Point mutations in a minibinder directed at a TnsA endonuclease-like protein

The target was a TnsA endonuclease-like protein from Bradyrhizobium, or possibly one domain of it.

Target sequence: MNGLRKLILKREVELLNERTFATIQESDTGGPVRPLITGREPHPTGRPLCIKAGHRSLPWESMKVEYPFMEIVEVASPVRYFMSQPHKLTMRVTRFATTLDFFPDFELIADARFVCALNKGAPFWLAAMQWKPDGSPFDGRHLVVEAKEDNDRRNKDPDYQHKLELAKDVYGRIGYSFFTIFRSRDLPTAGDWTAGHEVWLDRKTAVTAIDVARVVHVLTAVGGSAPYSTVAAAIAAGPAGRAALAALHVRRMVSIDLTIDIKRDPTVRLMNDGGALL

Starting minibinder sequence: SEAKRRIRRIIRRMKRIFENIGSRRPARHMDQLLDDVKKEPPLMMIALLLAYLRLVFKFFIPRMRDRRLARRVERQLRRIERELRRLQRELQ

Folding the sequences together gives this model.
């Protein structure tokens, strides 16, 4: 990883009466720290463009876990930003001549109420989809996420579990939350994700400040929320209005209740974060 | 109608303001709104223009680097905002 730079000063942390010396290294481009093309050039199945990753196309390694997670965070109203392969964490425990490297799968910036729900044990996707804007300002928190299949062999490896516990404590001391998510608990089945997937498919739809103005007008006139069909029609007729509304949701201009099938006309709520379209 | 003619005049004034400061994207938005006047009731067009101006005051004006120009442009657009609110009251 010769393109990496040290961006955060080393920290001494005390873990179980041990000093742990840790550094975080991020890419000098701000993107993923591991080149996914090192030593192999398969025909990729895709590199989805991710609006919340600064419009980067981000590769994934797992169709079963990483890709569904990326769809979820892209449409999650409490998530403002995410990055895959965000940094390399190096931990050195001074009593043992051991250096441990950890490459977490994702980093997020997300609202504090969402993080609170995760801390209380809510499944990740449900905490994300059940979150509702309440008029309070966004209170951004840093999250580091490790995404795993339920039968990952490392779940039974004591050395790997020890590394995760050290990483969790290091992140905690710099104000980051750390979560391990599992496919069966934290990700929806394909059948449960229909509404989220439909919105995700339209995330790249071109939208303008006029589209935002139309939505602000209709929602403000009725107190900040209205049925999906009403809001979509205010933008444009038919499929064009629905596609634009999906793109506005991903950009956090509105929040569609994605726990409800789109066909059941879920509630859409105004969010207050739309300046980039001017 | 008479209301739509006044609305078109207002949109053209806004377009000229954005063109004069070299802001191509807002100027193109004005062309889209001129087309919308043909299809929308006047009260709807006034509401859209007022909502658009709120976005301009909240996000566009504060981000202009030339602060003297930004203040001048804001004054011009606030005058237009007042005219739109008067027209809105006349039509209600």
């Amino acid at each position: 990883m010769n393109g990496l730079r040290k961006l955060i000063l080393k920290r001494e942390v005390e873990l179980l009466n041990e000093r742990t010396f840790a550094t975080i290294q991020e890419s000098d481009t701000g993107g993923p720290v591991r080149p996914l093309i090192t030593g192999r050039e398969p025909h990729p199945t895709g590199r989805p463009l991710c609006i919340k990753a600064g419009h980067r196309s981000l590769p994934w390694e797992s169709m079963k876990v990483e890709y569904p997670f990326m769809e979820i965070v892209e449409v999650a109203s409490p998530v403002r930003y995410f990055m895959s392969q965000p940094h390399k964490l190096t931990m050195r425990v001074t009593r043992f001549a051991t250096t441990l490297d950890f490459f977490p799968d994702f980093e997020l910036i997300a609202d504090a109420r969402f993080v609170c729900a995760l801390n209380k044990g809510a499944p990740f996707w449900l905490a994300a989809m059940q979150w509702k804007p309440d008029g309070s300002p966004f209170d951004g928190r840093h999250l580091v996420v490790e995404a795993k299949e339920d039968n990952d062999r490392r779940n039974k490896d004591p050395d790997y579990q020890h590394k995760l516990e050290l990483a969790k404590d290091v992140y905690g001391r710099i104000g980051y939350s750390f979560f391990t998510i599992f496919r069966s608990r934290d990700l929806p089945t394909a059948g449960d994700w229909t509404a989220g997937h439909e919105v995700w498919l339209d995330r790249k739809t071109a939208v303008t400040a006029i589209d935002v103005a139309r939505v602000v007008h209709v929602l403000t006139a009725v107190g900040g929320s209205a049925p999906y069909s009403t809001v979509a029609a205010a933008i444009a007729a038919g499929p064009a209005g629905r596609a634009a509304l999906a793109a506005l949701h991903v950009r956090r201009m509105v929040s569609i209740d994605l726990t409800i099938d789109i066909k059941r006309d879920p509630t859409v709520r105004l969010m207050n974060d739309g300046g980039a379209l001017l | 109608s008479e209301a739509k003619r006044r609305i078109r005049r207002i949109i053209r004034r806004m377009k000229r303001i954005f063109e004069n400061i070299g802001s191509r994207r807002p100027a193109r938005h004005m062309d889209q709104l001129l087309d919308d006047v043909k299809k929308e009731p006047p009260l709807m067009m006034i509401a859209l223009l007022l909502a658009y101006l709120r976005l301009v005051f909240k996000f566009f004006i504060p981000r202009m680097r030339d602060r003297r120009l930004a203040r001048r442009v804001e004054r011009q657009l606030r005058r237009i905002e007042r005219e739109l609110r008067r027209l809105q009251r006349e039509l209600q």

All structures and outcomes described here came from computed predictions of the interface, and none from measurement.

Trial 1. Phenylalanine in place of Leu33, in the binder's second helix, was predicted to improve binding greatly. The starting design could not be placed on the target with confidence, whereas the mutant settled with Phe33 against Ala209, Ile210 and Ala213 of a target helix. Alanines leave room on a helix surface, and a broad aromatic ring plausibly filled that space beside the isoleucine. This design became the current lead.

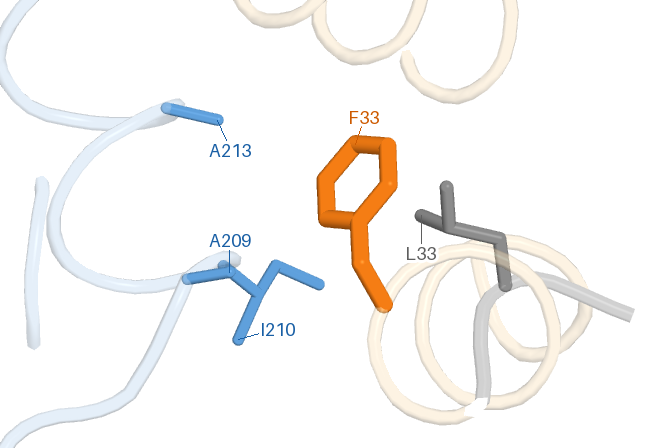
Phenylalanine in place of Leu33, with the old side chain in gray, the new one in orange, and target residues Ala209, Ile210 and Ala213 in blue. Here and below, any dashes link polar atoms that lie close in one sampled model; the description keeps to bonds found in a majority of the models.

Trial 2. Valine in place of the new Phe33 was predicted to impair binding severely. The smaller side chain reached target Ile210 but neither alanine. Elsewhere, binder Asp36, Ala51 and Arg54 lost their packing against target Ile210, Val216 and Thr220, respectively, while binder Arg25 gained contacts with target Ala276 and Leu278, and binder Gln32 with Ile210. Removing the ring thus appeared to shift how the whole binder sat, and Phe33 was kept.

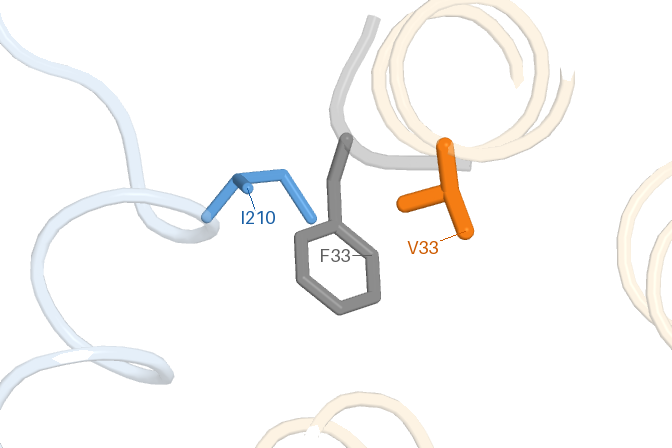
Valine in place of Phe33, shown with target Ile210.

Trial 3. With lysine in place of Met44, in the binder's third helix, predicted binding was greatly impaired. Methionine had only grazed target His217, and lysine found no lasting partner. So faint a contact did not explain so large an effect, although the new charge may have disturbed the binder's own packing.

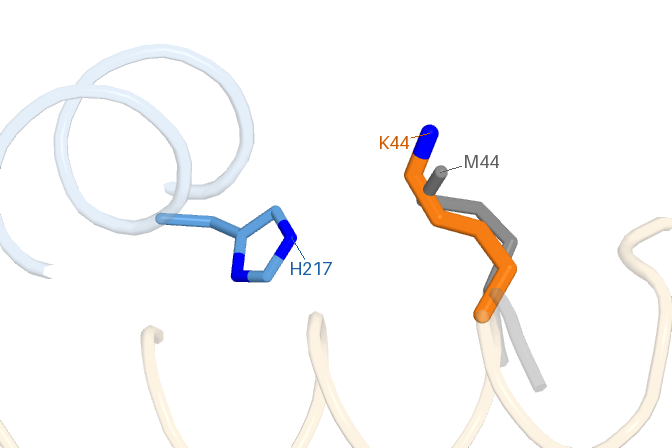
Lysine in place of Met44, shown with target His217.

Trial 4. Aspartate in place of Lys58, further along the third helix, was predicted to impair binding. Lysine had formed a hydrogen bond to Asn272 in a target loop, but aspartate made no consistent contact with the target. The shorter, acidic side chain probably lacked the reach to replace that bond.

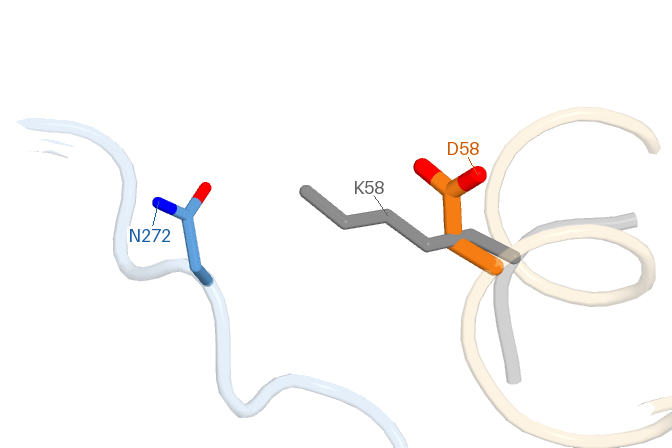
Aspartate in place of Lys58, shown with target Asn272.

Trial 5. Phenylalanine in place of Leu55, also in the third helix, sharply impaired modelled binding. Leucine had rested against target Val212 and Val216, and after the mutation no reliable binding arrangement emerged. The ring may have been too bulky or rigid for the space beside these valines, though there were no dependable new contacts to confirm this.

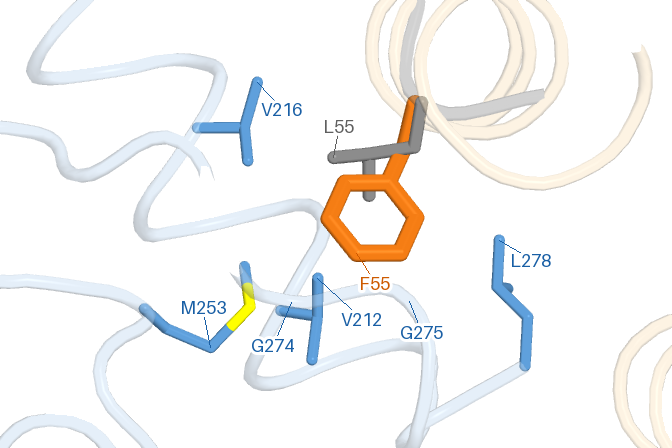
Phenylalanine in place of Leu55, shown with target residues including Val212, Val216 and Met253.

Trial 6. Methionine in place of Phe33 was predicted to impair binding by a wide margin. The current lead's ring had covered target Ala209, Ile210 and Ala213, whereas the mutant's position on the target was uncertain. Methionine is sizeable and nonpolar but flexible, which suggested that this patch needed a particular shape as well as hydrophobicity.

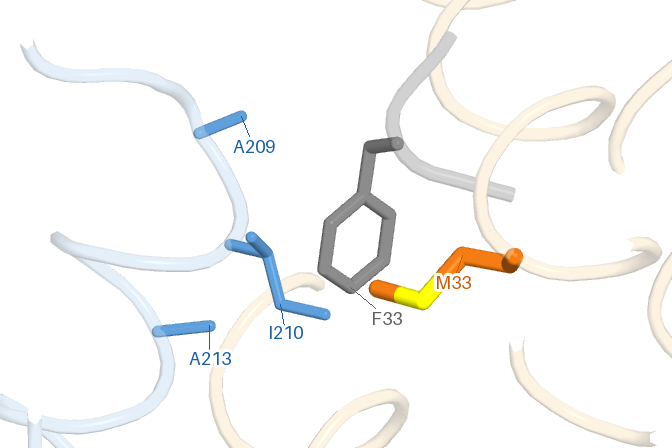
Methionine in place of Phe33, shown with target Ala209, Ile210 and Ala213.

Trial 7. Glutamate in place of Asp36, in the second helix, impaired predicted binding. Both side chains lay against target Ile210, so the contacts did not account for the difference. Since the charge was unchanged, the extra length or flexibility of glutamate was a possible cause.

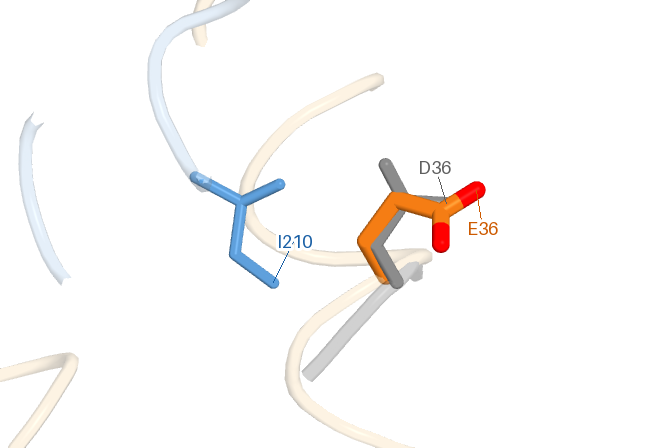
Glutamate in place of Asp36, shown with target Ile210.

Trial 8. For tyrosine in place of Phe59, in the third helix, the prediction was impaired binding. Phenylalanine had leaned on the target loop at Asn272, Asp273 and Gly274. Tyrosine stayed against Asp273 and Gly274 and added hydrogen bonds to the backbone of Asn272 and Gly274. A hydroxyl must give up bonds to water when it enters an interface, and the new bonds perhaps failed to repay that cost.

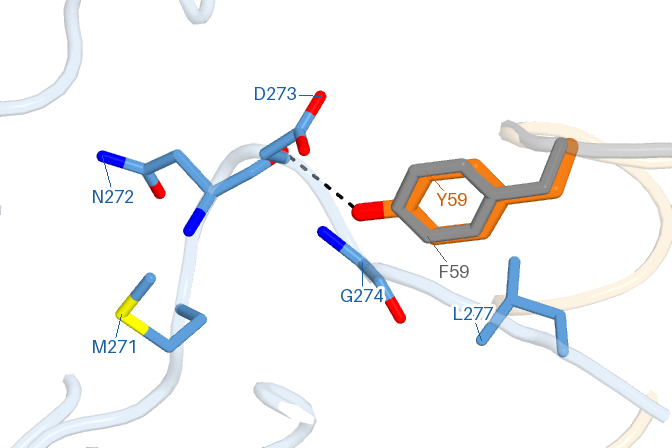
Tyrosine in place of Phe59, shown with target residues including Asn272, Asp273 and Gly274.

Trial 9. Glutamate in place of Leu55 was predicted to impair binding. It preserved the contact with target Val216 but lost that with Val212, and it brought a charge to a nonpolar surface. Together with the phenylalanine trial at this position, the result suggested a preference for a hydrophobic side chain of moderate size.

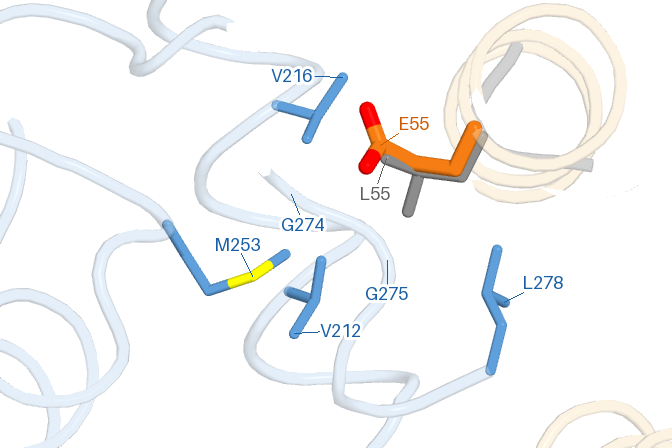
Glutamate in place of Leu55, shown with target residues including Val212, Val216 and Met253.

Trial 10. Threonine in place of Lys58 impaired computed binding. The hydrogen bond to target Asn272 disappeared, and no stable contact replaced it. Because neutral threonine shared this loss with aspartate, negative charge alone was an unlikely explanation; both lacked lysine's long chain and terminal amine.

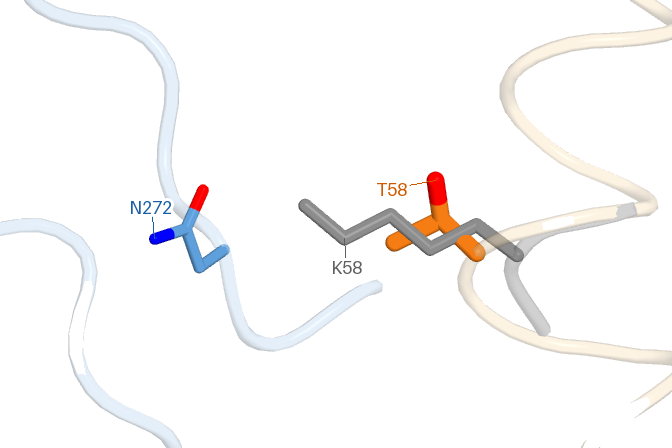
Threonine in place of Lys58, shown with target Asn272.

Trial 11. With isoleucine in place of Phe33, binding was predicted to be severely impaired. The defined packing against target Ala209, Ile210 and Ala213 gave way to a complex with no trustworthy arrangement. Leucine, valine, methionine and isoleucine had now all fallen far short of phenylalanine, consistent with a need for a large, flat ring.

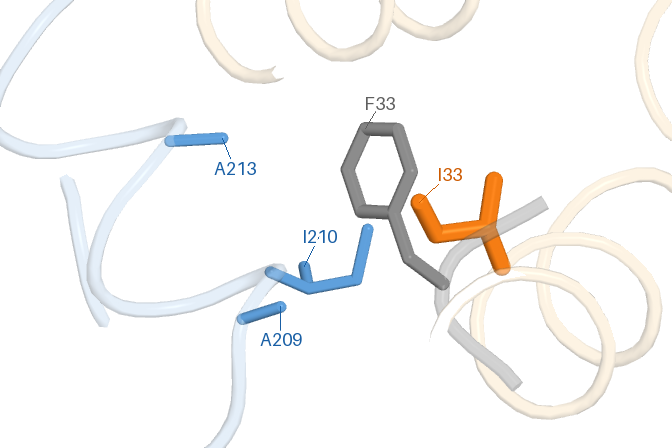
Isoleucine in place of Phe33, shown with target Ala209, Ile210 and Ala213.

Trial 12. Asparagine in place of Phe59 was predicted to improve binding. Where the ring had pressed against target Asn272, Asp273 and Gly274, asparagine only brushed these residues and Gly275. This polar, glycine-containing loop may have accommodated a small polar neighbour more easily than either phenylalanine or tyrosine. The mutation joined Phe33 in the current lead.

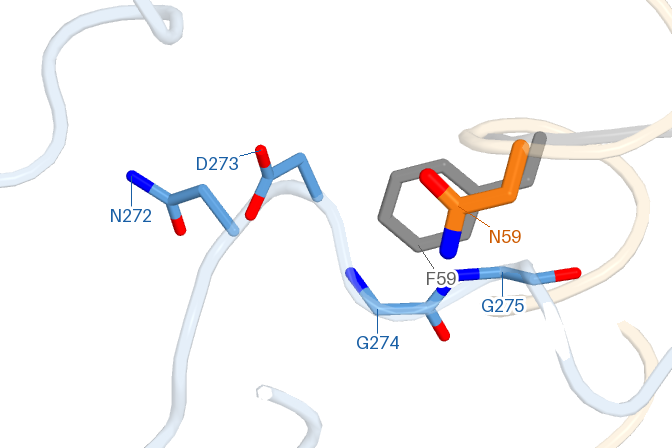
Asparagine in place of Phe59, shown with target Asn272, Asp273, Gly274 and Gly275.

Trial 13. Threonine in place of Ala47, in the third helix, greatly impaired predicted binding relative to the current lead. Both residues sat against target His217, and binder Val37 gained a contact with target Ile210, so the contacts offered no clear explanation. Threonine branches close to the backbone and favors helices less than alanine does, and it may have strained a close fit.

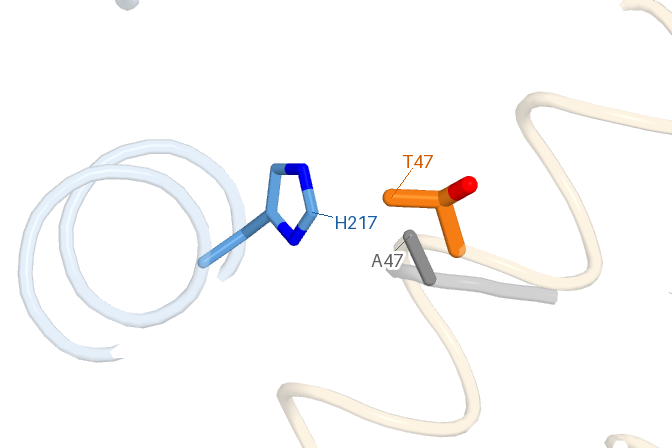
Threonine in place of Ala47, shown with target His217.

Trial 14. Phenylalanine in place of Val56, in the same helix, was expected to impair binding. Valine had made no persistent contact with the target, and the ring only skimmed target Leu278. The added bulk thus brought little new interface and may have disturbed neighbouring binder residues. Val56 was retained.

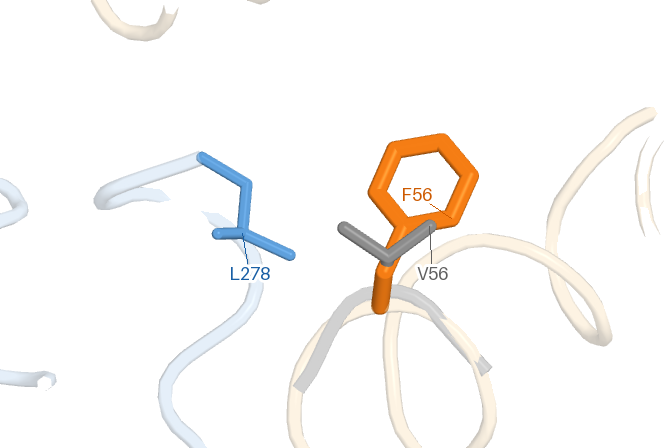
Phenylalanine in place of Val56, shown with target Leu278.

Trial 15. Aspartate in place of Glu40, in a binder loop, improved predicted binding. Both acids formed a salt bridge with target Arg214, and the differences lay elsewhere. Binder Arg25 gained a hydrogen bond to the backbone of target Ala276 and packing against Leu278, while binder His29 met target Ala209. Binder Leu48 and Leu55 lost contact with target Ile210 and Val212, respectively. Holding the salt bridge with a shorter side chain may have adjusted the binder's seating, and the mutation was carried forward.

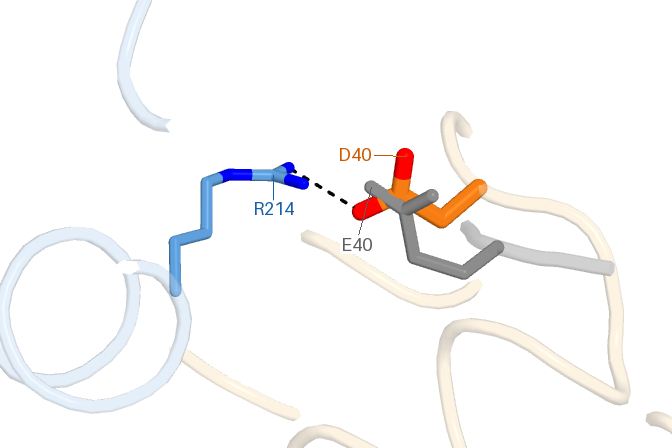
Aspartate in place of Glu40, shown with target Arg214.

The best design overall combined phenylalanine in place of Leu33, aspartate in place of Glu40 and asparagine in place of Phe59. It was predicted to bind far better than the starting design, and its interface was modelled with confidence.

Final minibinder sequence: SEAKRRIRRIIRRMKRIFENIGSRRPARHMDQFLDDVKKDPPLMMIALLLAYLRLVFKNFIPRMRDRRLARRVERQLRRIERELRRLQRELQ

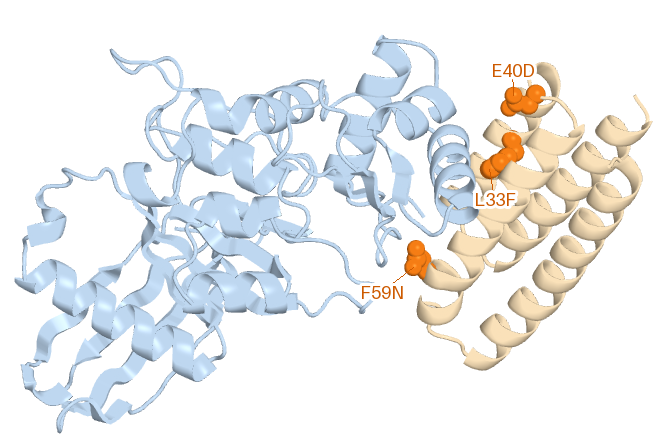
The final complex, with the target in pale blue, the binder in pale orange, and the mutated side chains Phe33, Asp40 and Asn59 as orange spheres.

Taken together, the predictions favored a closely fitted nonpolar surface against the target helix running from Ala209 to Thr220. The clearest preference was for phenylalanine at binder position 33, over target Ala209, Ile210 and Ala213. Leucine suited position 55, which finally lay against target Val216 and Met253, and alanine suited position 47, opposite target His217. Binder Leu48, Ala51, Tyr52 and Arg54 also lined this helix, but were never varied.

Around that surface, the predictions favored short acids at binder positions 36 and 40, both of which formed salt bridges with target Arg214 in the final design. Beside the target loop, they favored a long hydrogen-bond donor, lysine, at position 58 to reach Asn272, and a small polar residue, asparagine, at position 59. They argued against aliphatic side chains at binder position 33, aromatic rings at 55, 56 and 59, short side chains at 58, threonine at 47, lysine at 44 and glutamate at 55.